Engineer: The target is the PTS IIA-like nitrogen regulatory protein PtsN from Gammaproteobacteria.

Target sequence: MIIENILTPGRTLCDVQGASKKKILEIVAEIISEHVPAINTKDLFNKLISRERLGTTGLGKGIALPHCRSSACQHPTGLLIKLSEPVDFDSVDKQPVDLVFALIVPEENTQEHLNILQAVAERFQSEVLLSQMRAAETSEALYNIICPPA

Starting minibinder sequence: SDGVDDEEFYEMVYFVIAIDALDALLNSILAAGEPDLRLIAYLRALADHFERLLREHPQYLPPETARRYERFKRRSRDVLN

Predicted complex (target, then binder):
Amino acid sequence: MIIENILTPGRTLCDVQGASKKKILEIVAEIISEHVPAINTKDLFNKLISRERLGTTGLGKGIALPHCRSSACQHPTGLLIKLSEPVDFDSVDKQPVDLVFALIVPEENTQEHLNILQAVAERFQSEVLLSQMRAAETSEALYNIICPPA
Amino acid sequence: SDGVDDEEFYEMVYFVIAIDALDALLNSILAAGEPDLRLIAYLRALADHFERLLREHPQYLPPETARRYERFKRRSRDVLN
Repeated sequence: MIIENILTPGRTLCDVQGASKKKILEIVAEIISEHVPAINTKDLFNKLISRERLGTTGLGKGIALPHCRSSACQHPTGLLIKLSEPVDFDSVDKQPVDLVFALIVPEENTQEHLNILQAVAERFQSEVLLSQMRAAETSEALYNIICPPA
Repeated sequence: SDGVDDEEFYEMVYFVIAIDALDALLNSILAAGEPDLRLIAYLRALADHFERLLREHPQYLPPETARRYERFKRRSRDVLN
């Protein structure tokens, strides 16, 4: 329910190539700004980097949850990426990341956005979900796994 | 805006999603059979940071996360002491 409201098929990508945390955050900014023109790519990238400098967004189990607030963002906006090769994210469990869920939120309604971030993080605790996403071979399959049809 | 700056917001975010990381790391340590002092040090650092945020920003702690953290404290007592 929550993820279905912040993710679209166009913001769900399989087989994405990036060799470093910084490059992945750059790709995230590029994709989101292409789909949400009000959000400037360089501004978003700078916000994501600034957030990451405060501490890793690598949650463990090969998952990263990069996030930031943006005044240009009108609605919580998600992006799901499955990486072609795992990348070092300085995660707590030292496992490299192959699944990235980025979340950009408006600068208002703090409690609502905290609840969204927690719900996303909790969803990615499901080993069944992670196994299914890791087996996905296309962006469409990945989207249907995270946002299953009713 | 609602008067929360970015640094304050990100501290709250760390707090509300860190419980999953605490549980996952503790489960790894308990399953290992032998103490891994580096993982235990990481767990201690995460728990200490969580306690600081709990003291400074209790108003953003969801009740379910609070119950999970109380459970984490009980489960981790022997490992962290």

Analyst: Every structure and binding outcome discussed here comes from a predictive model, and none is measured.

Engineer: The first trial is Y10F+V13G+L46V, with two changes in the binder's first helix and one in its second. How does it fare?

Analyst: It underperforms the starting design in silico. Binder Y10 originally sits against target R51, L54, H67 and C68 and hydrogen-bonds to the R69 backbone. Binder V13 meets target H67, L114 and L117, and binder L46 meets target V92. The variant cannot be placed reliably, so blaming the missing hydroxyl or lost nonpolar bulk is only an inference.

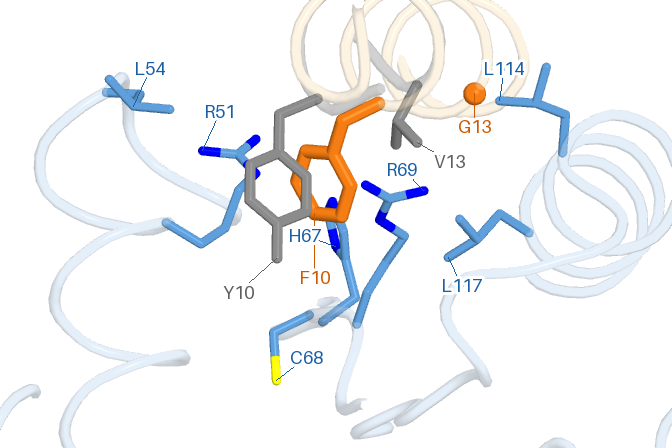
Y10F+V13G is overlaid on the earlier pose near target R51, H67, R69 and L114, with old side chains gray, new ones orange and target residues blue. The close-ups each come from a single predicted structure, whose polar contacts are dashed; the description keeps to bonds found in a majority of the models.

Engineer: What about D20G+A21I in the first helix, together with Y42F in the second?

Analyst: The modelled interface improves, making this the running best. Isoleucine rests against target L59, which alanine only grazed, and binder residue 42 moves from target K94 to V92 and D93. Binder residue 20 makes little contact either way. Added nonpolar packing may help, but no change is isolated.

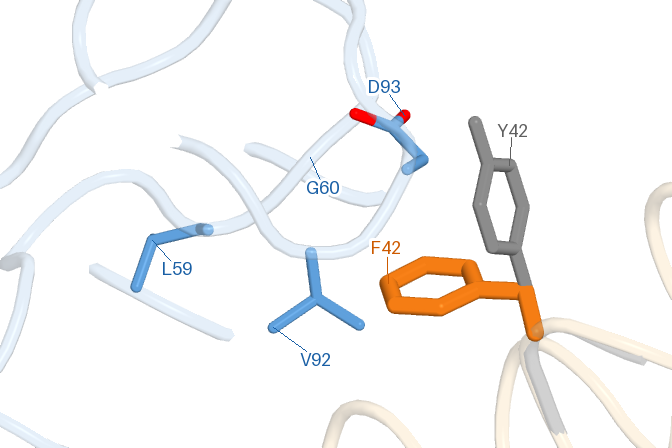
Y42F is shown near target L59, G60, V92 and D93, with the old binder overlaid on the new pose.

Engineer: On that design, how does Y14F+F42Y+L46V do?

Analyst: It is superior by the score, and all three changes carry forward. In the first helix, F14 lies against target R51, where tyrosine had no steady partner. The restored Y42 hydrogen-bonds to the target's L59 backbone, which phenylalanine's side chain cannot do, and contacts its loop residues G60, K61 and D93. Binder I21 also reaches target Q125, while binder residue 46 has no lasting contact before or after.

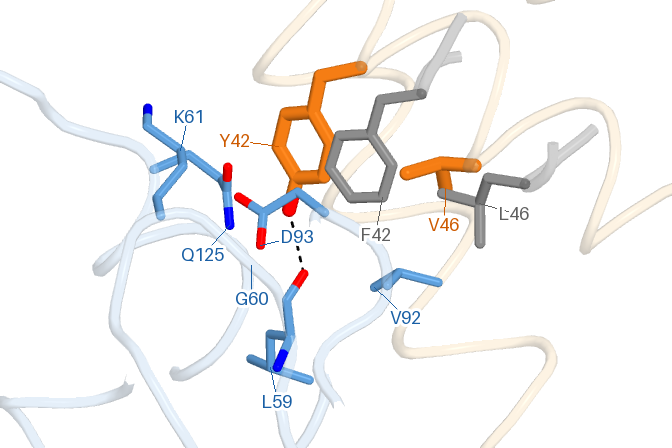
F42Y+L46V is shown with target L59, G60, K61, V92, D93 and Q125.

Engineer: What happens with V4N+I17V+Y42H?

Analyst: The modelled interface deteriorates sharply. Residue 4, in the binder's opening loop, loses target R69 and T110. The shorter V17 trades target A121 for L59, and H42 gives up tyrosine's backbone bond to lie against target K94. The whole binder shifts, so the cause is hard to assign.

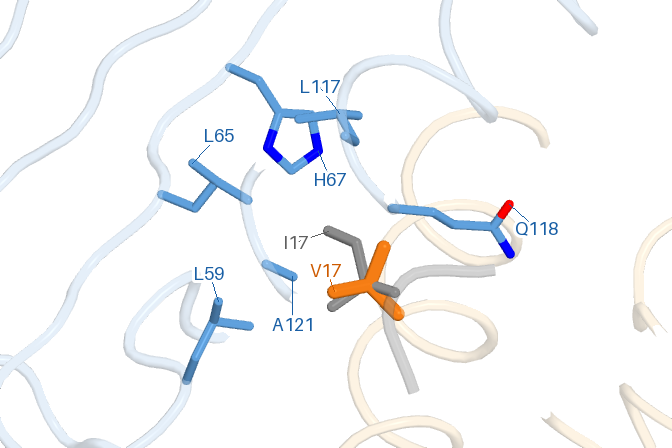
I17V is shown among target L59, L65, H67, L117, Q118 and A121.

Engineer: And D5W+D6E+G20H, spanning the opening loop and first helix?

Analyst: That is expected to be a much weaker binder. In the running best, the backbone of D5 and the charge of D6 both engage target R69, while binder G20 skims target Q118 and E122. All three replacements are larger and might crowd the interface, but there is no dependable pose to confirm that.

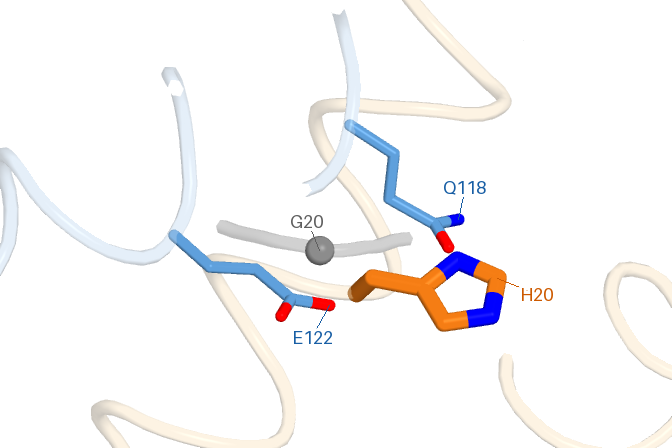
G20H is overlaid on the earlier pose beside target Q118 and E122.

Engineer: What does Y42R do alone?

Analyst: It is computed to be strongly unfavorable. Arginine keeps neither the bond to target L59 nor the contacts with target G60, K61 and D93. Binder I17 and I21 also lose target L117 and Q125, respectively. These target loops seem to suit an aromatic ring with a hydroxyl better than a flexible cation.

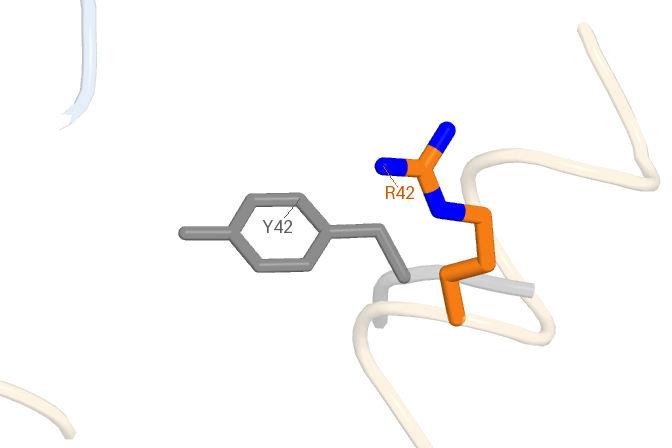
Y42R is shown with the old binder overlaid on the new pose and no target residue within drawing range.

Engineer: How about F14D, in the first helix?

Analyst: It outperforms the running best in silico and replaces it. The ring's contact with target R51 becomes a salt bridge, and binder D6 gains another with target K47. Since this is a single change, it suggests that pairing with the arginine's positive charge is worth more than covering it with a ring.

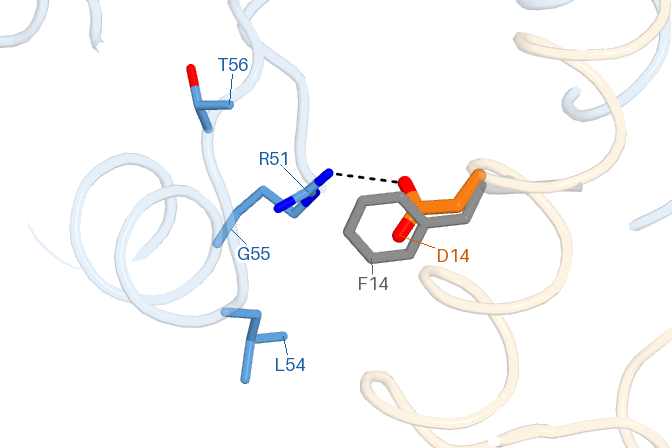
F14D is shown with target R51, L54, G55 and T56.

Engineer: What comes of changing two aromatics with Y10W+Y42H?

Analyst: The result is far inferior by the score. Both tyrosines hydrogen-bond to the target backbone, at R69 and L59, and the variant has no trustworthy placement. Tryptophan is bulkier and histidine shorter, so plausibly neither puts a polar group where the hydroxyl was.

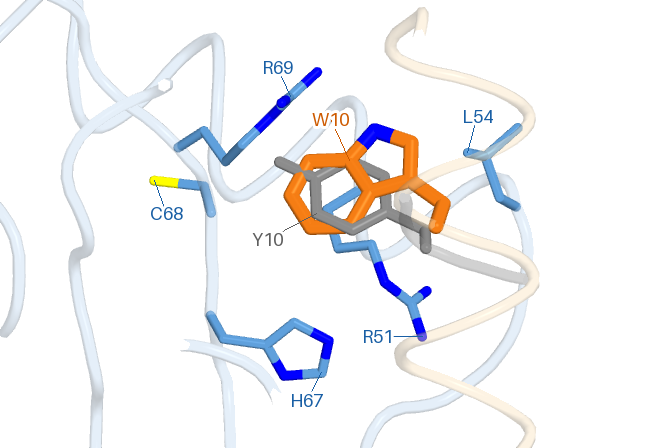
Y10W is shown with target R51, L54, H67, C68 and R69.

Engineer: How does V4I+Y10D compare?

Analyst: It underperforms by a wide margin in silico. Binder I4 keeps the backbone bond to target R69. Binder D10 still touches target R51 and L54, even forming a salt bridge with R51, but loses target H67, C68 and R69. Binder Y42 also loses its backbone bond. A charge pair apparently cannot replace tyrosine's reach here.

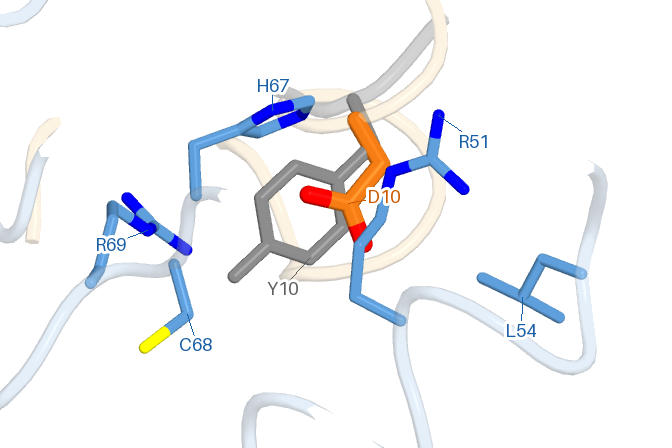
Y10D is shown beside target R51, L54, H67, C68 and R69.

Engineer: And V13A by itself?

Analyst: A much weaker binder is expected. Alanine only brushes target H67, L114 and L117, against which valine sits snugly. Binder F9 and I17 pick up contacts, but binder Y42 loses target L59, G60 and K61. Valine's two extra methyl groups may help seat both helices.

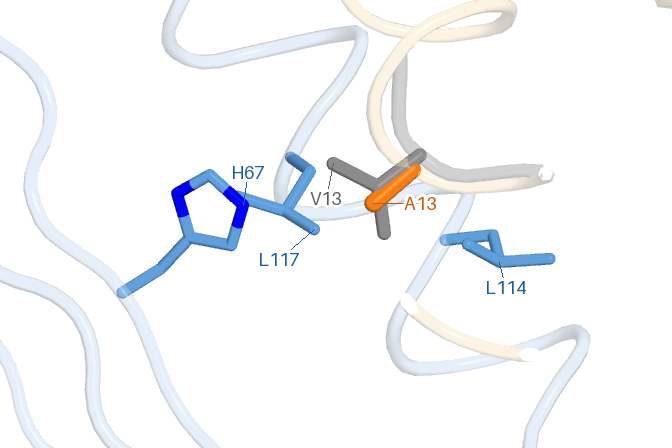
V13A is shown with target H67, L114 and L117.

Engineer: What about D23N+L39V, in the first and second helices?

Analyst: It is about level by the score, so the running best stays. Binder residue 23 has no stable contact in either form, and shortening L39 removes only a glancing touch on target E127. Both positions appear peripheral.

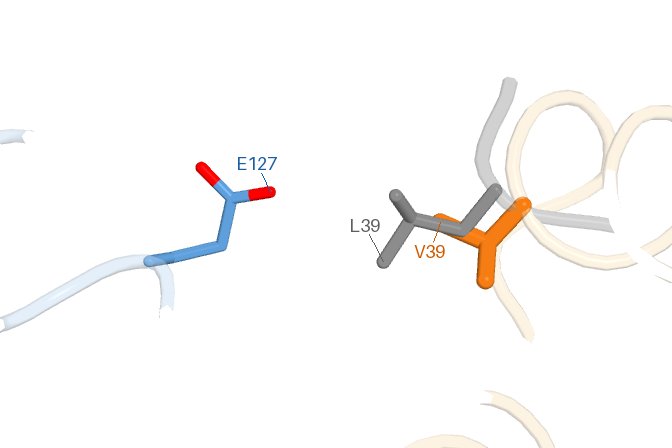
L39V is shown with target E127.

Engineer: How does Y10H+V13R turn out?

Analyst: The modelled interface deteriorates greatly. Histidine retains target R51 and L54 but loses H67, C68 and the R69 bond. Arginine keeps valine's partners and hydrogen-bonds to target H67, yet brings its positive charge close to target R51. Either the shorter ring or that repulsion could be responsible.

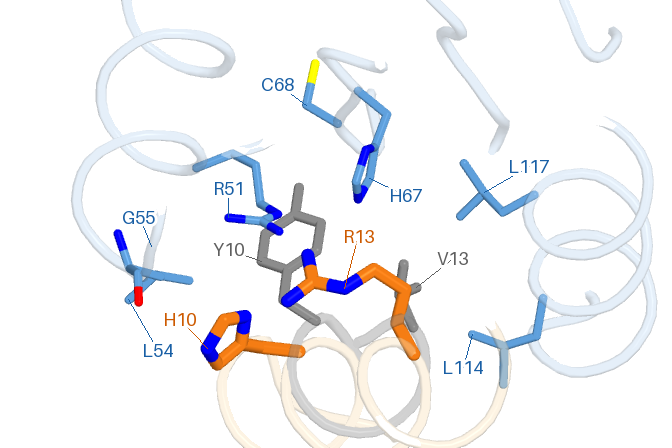
Y10H+V13R is shown with target residues including R51, L54, H67, L114 and L117.

Engineer: What is the result of Y10D+I17M+Y42R?

Analyst: It is computed to be highly unfavorable. Binder D10 holds only target R51 and L54, methionine leaves target L117 and A121 for L59, and binder R42 scarcely reaches target V92 and D93. Y42R is already costly alone in the predictions, so this says little about methionine.

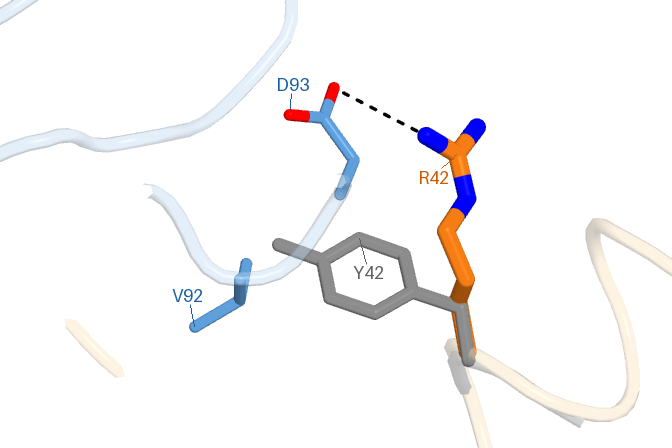
Y42R is shown near target V92 and D93, with the old binder overlaid on the new pose.

Engineer: And D2N+I21L?

Analyst: That pair is expected to bind far more weakly. In the opening loop, asparagine loses aspartate's hydrogen bond to target T110 and only grazes target E107 and E108. Leucine keeps target Q125 but loses L59, and binder I17 leaves target L117. Charge at binder position 2 or branching at 21 may matter, but the trial cannot separate them.

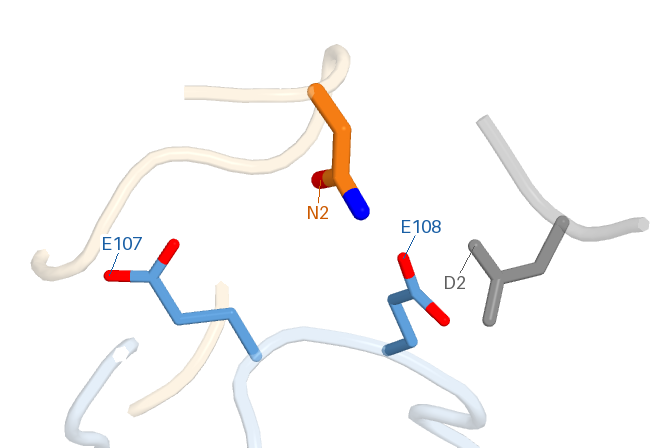
D2N is shown near target E107 and E108, with the old binder overlaid on the new pose.

Engineer: How does E11H+G20D fare, both in the first helix?

Analyst: It is computed to be favorable and becomes the running best. Aspartate hydrogen-bonds to target Q118, which glycine only skimmed. Histidine lightly touches target L54, where glutamate had no steady contact. Binder V4, F9 and Y10 gain packing on target T110, L117 and R69, respectively, though binder D6 loses target K47. The new bond may help, but it is not isolated, and an earlier favorable trial removed this same aspartate.

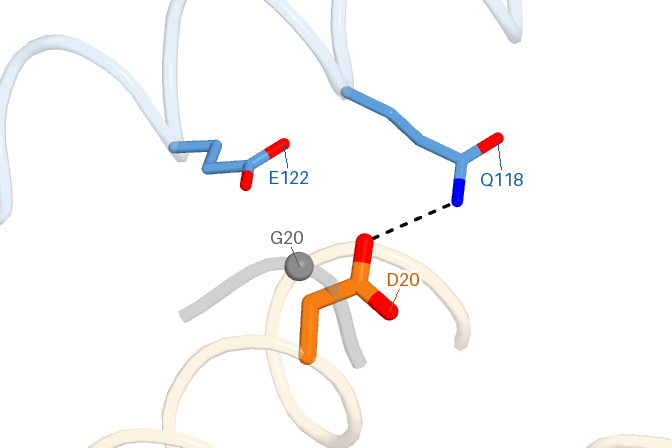
G20D is shown with target Q118 and E122.

Engineer: What does D5I+D14H+I17L do?

Analyst: It underperforms heavily in silico and is not kept. Beforehand, binder D5 bonds through its backbone to target R69, binder D14 pairs with target R51, and binder I17 rests on target L117 and A121. Losing the salt bridge is a plausible cost, but the variant's placement is too uncertain to explain the result.

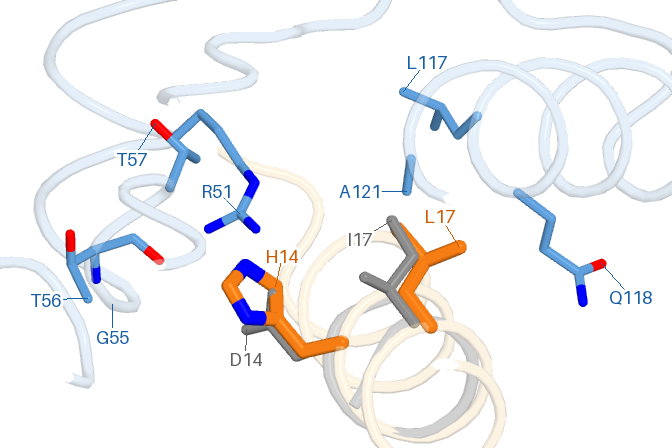
D14H+I17L is overlaid on the earlier pose near target residues including R51, L117 and A121.

Engineer: Which design ranks highest overall?

Analyst: The one carrying E11H+Y14D+A21I+L46V relative to the start. It is far superior to the start by the score, and its interface is predicted with confidence.

Final sequence: SDGVDDEEFYHMVDFVIAIDILDALLNSILAAGEPDLRLIAYLRAVADHFERLLREHPQYLPPETARRYERFKRRSRDVLN

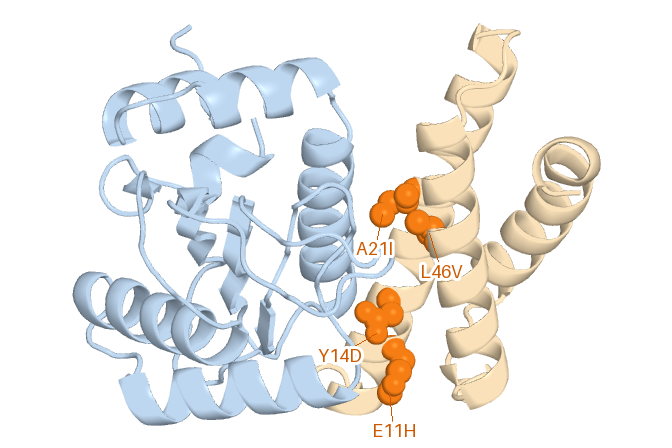
The final complex shows the target in pale blue and the binder in pale orange, with side chains that differ from the start as orange spheres.

Engineer: So what does this target want from a binder?

Analyst: The predictions favor a first helix whose nonpolar F9, V13, V16 and I17 cover target L114, L117 and A121, with V13 supported by a single change. They favor tyrosines at binder positions 10 and 42, each combining ring packing with a hydrogen bond to the target backbone. Around that core, they favor aspartates at binder positions 6 and 14, facing target R69 and R51. Binder D2 and D20 supply hydrogen bonds and I21 adds packing, though none is tested alone.

They disfavor alanine at binder position 13 and arginine at 42. Combined changes also argue against replacing binder Y10 or I17, or placing a positive charge beside target R51. Binder positions 23 and 39 appear to tolerate conservative changes.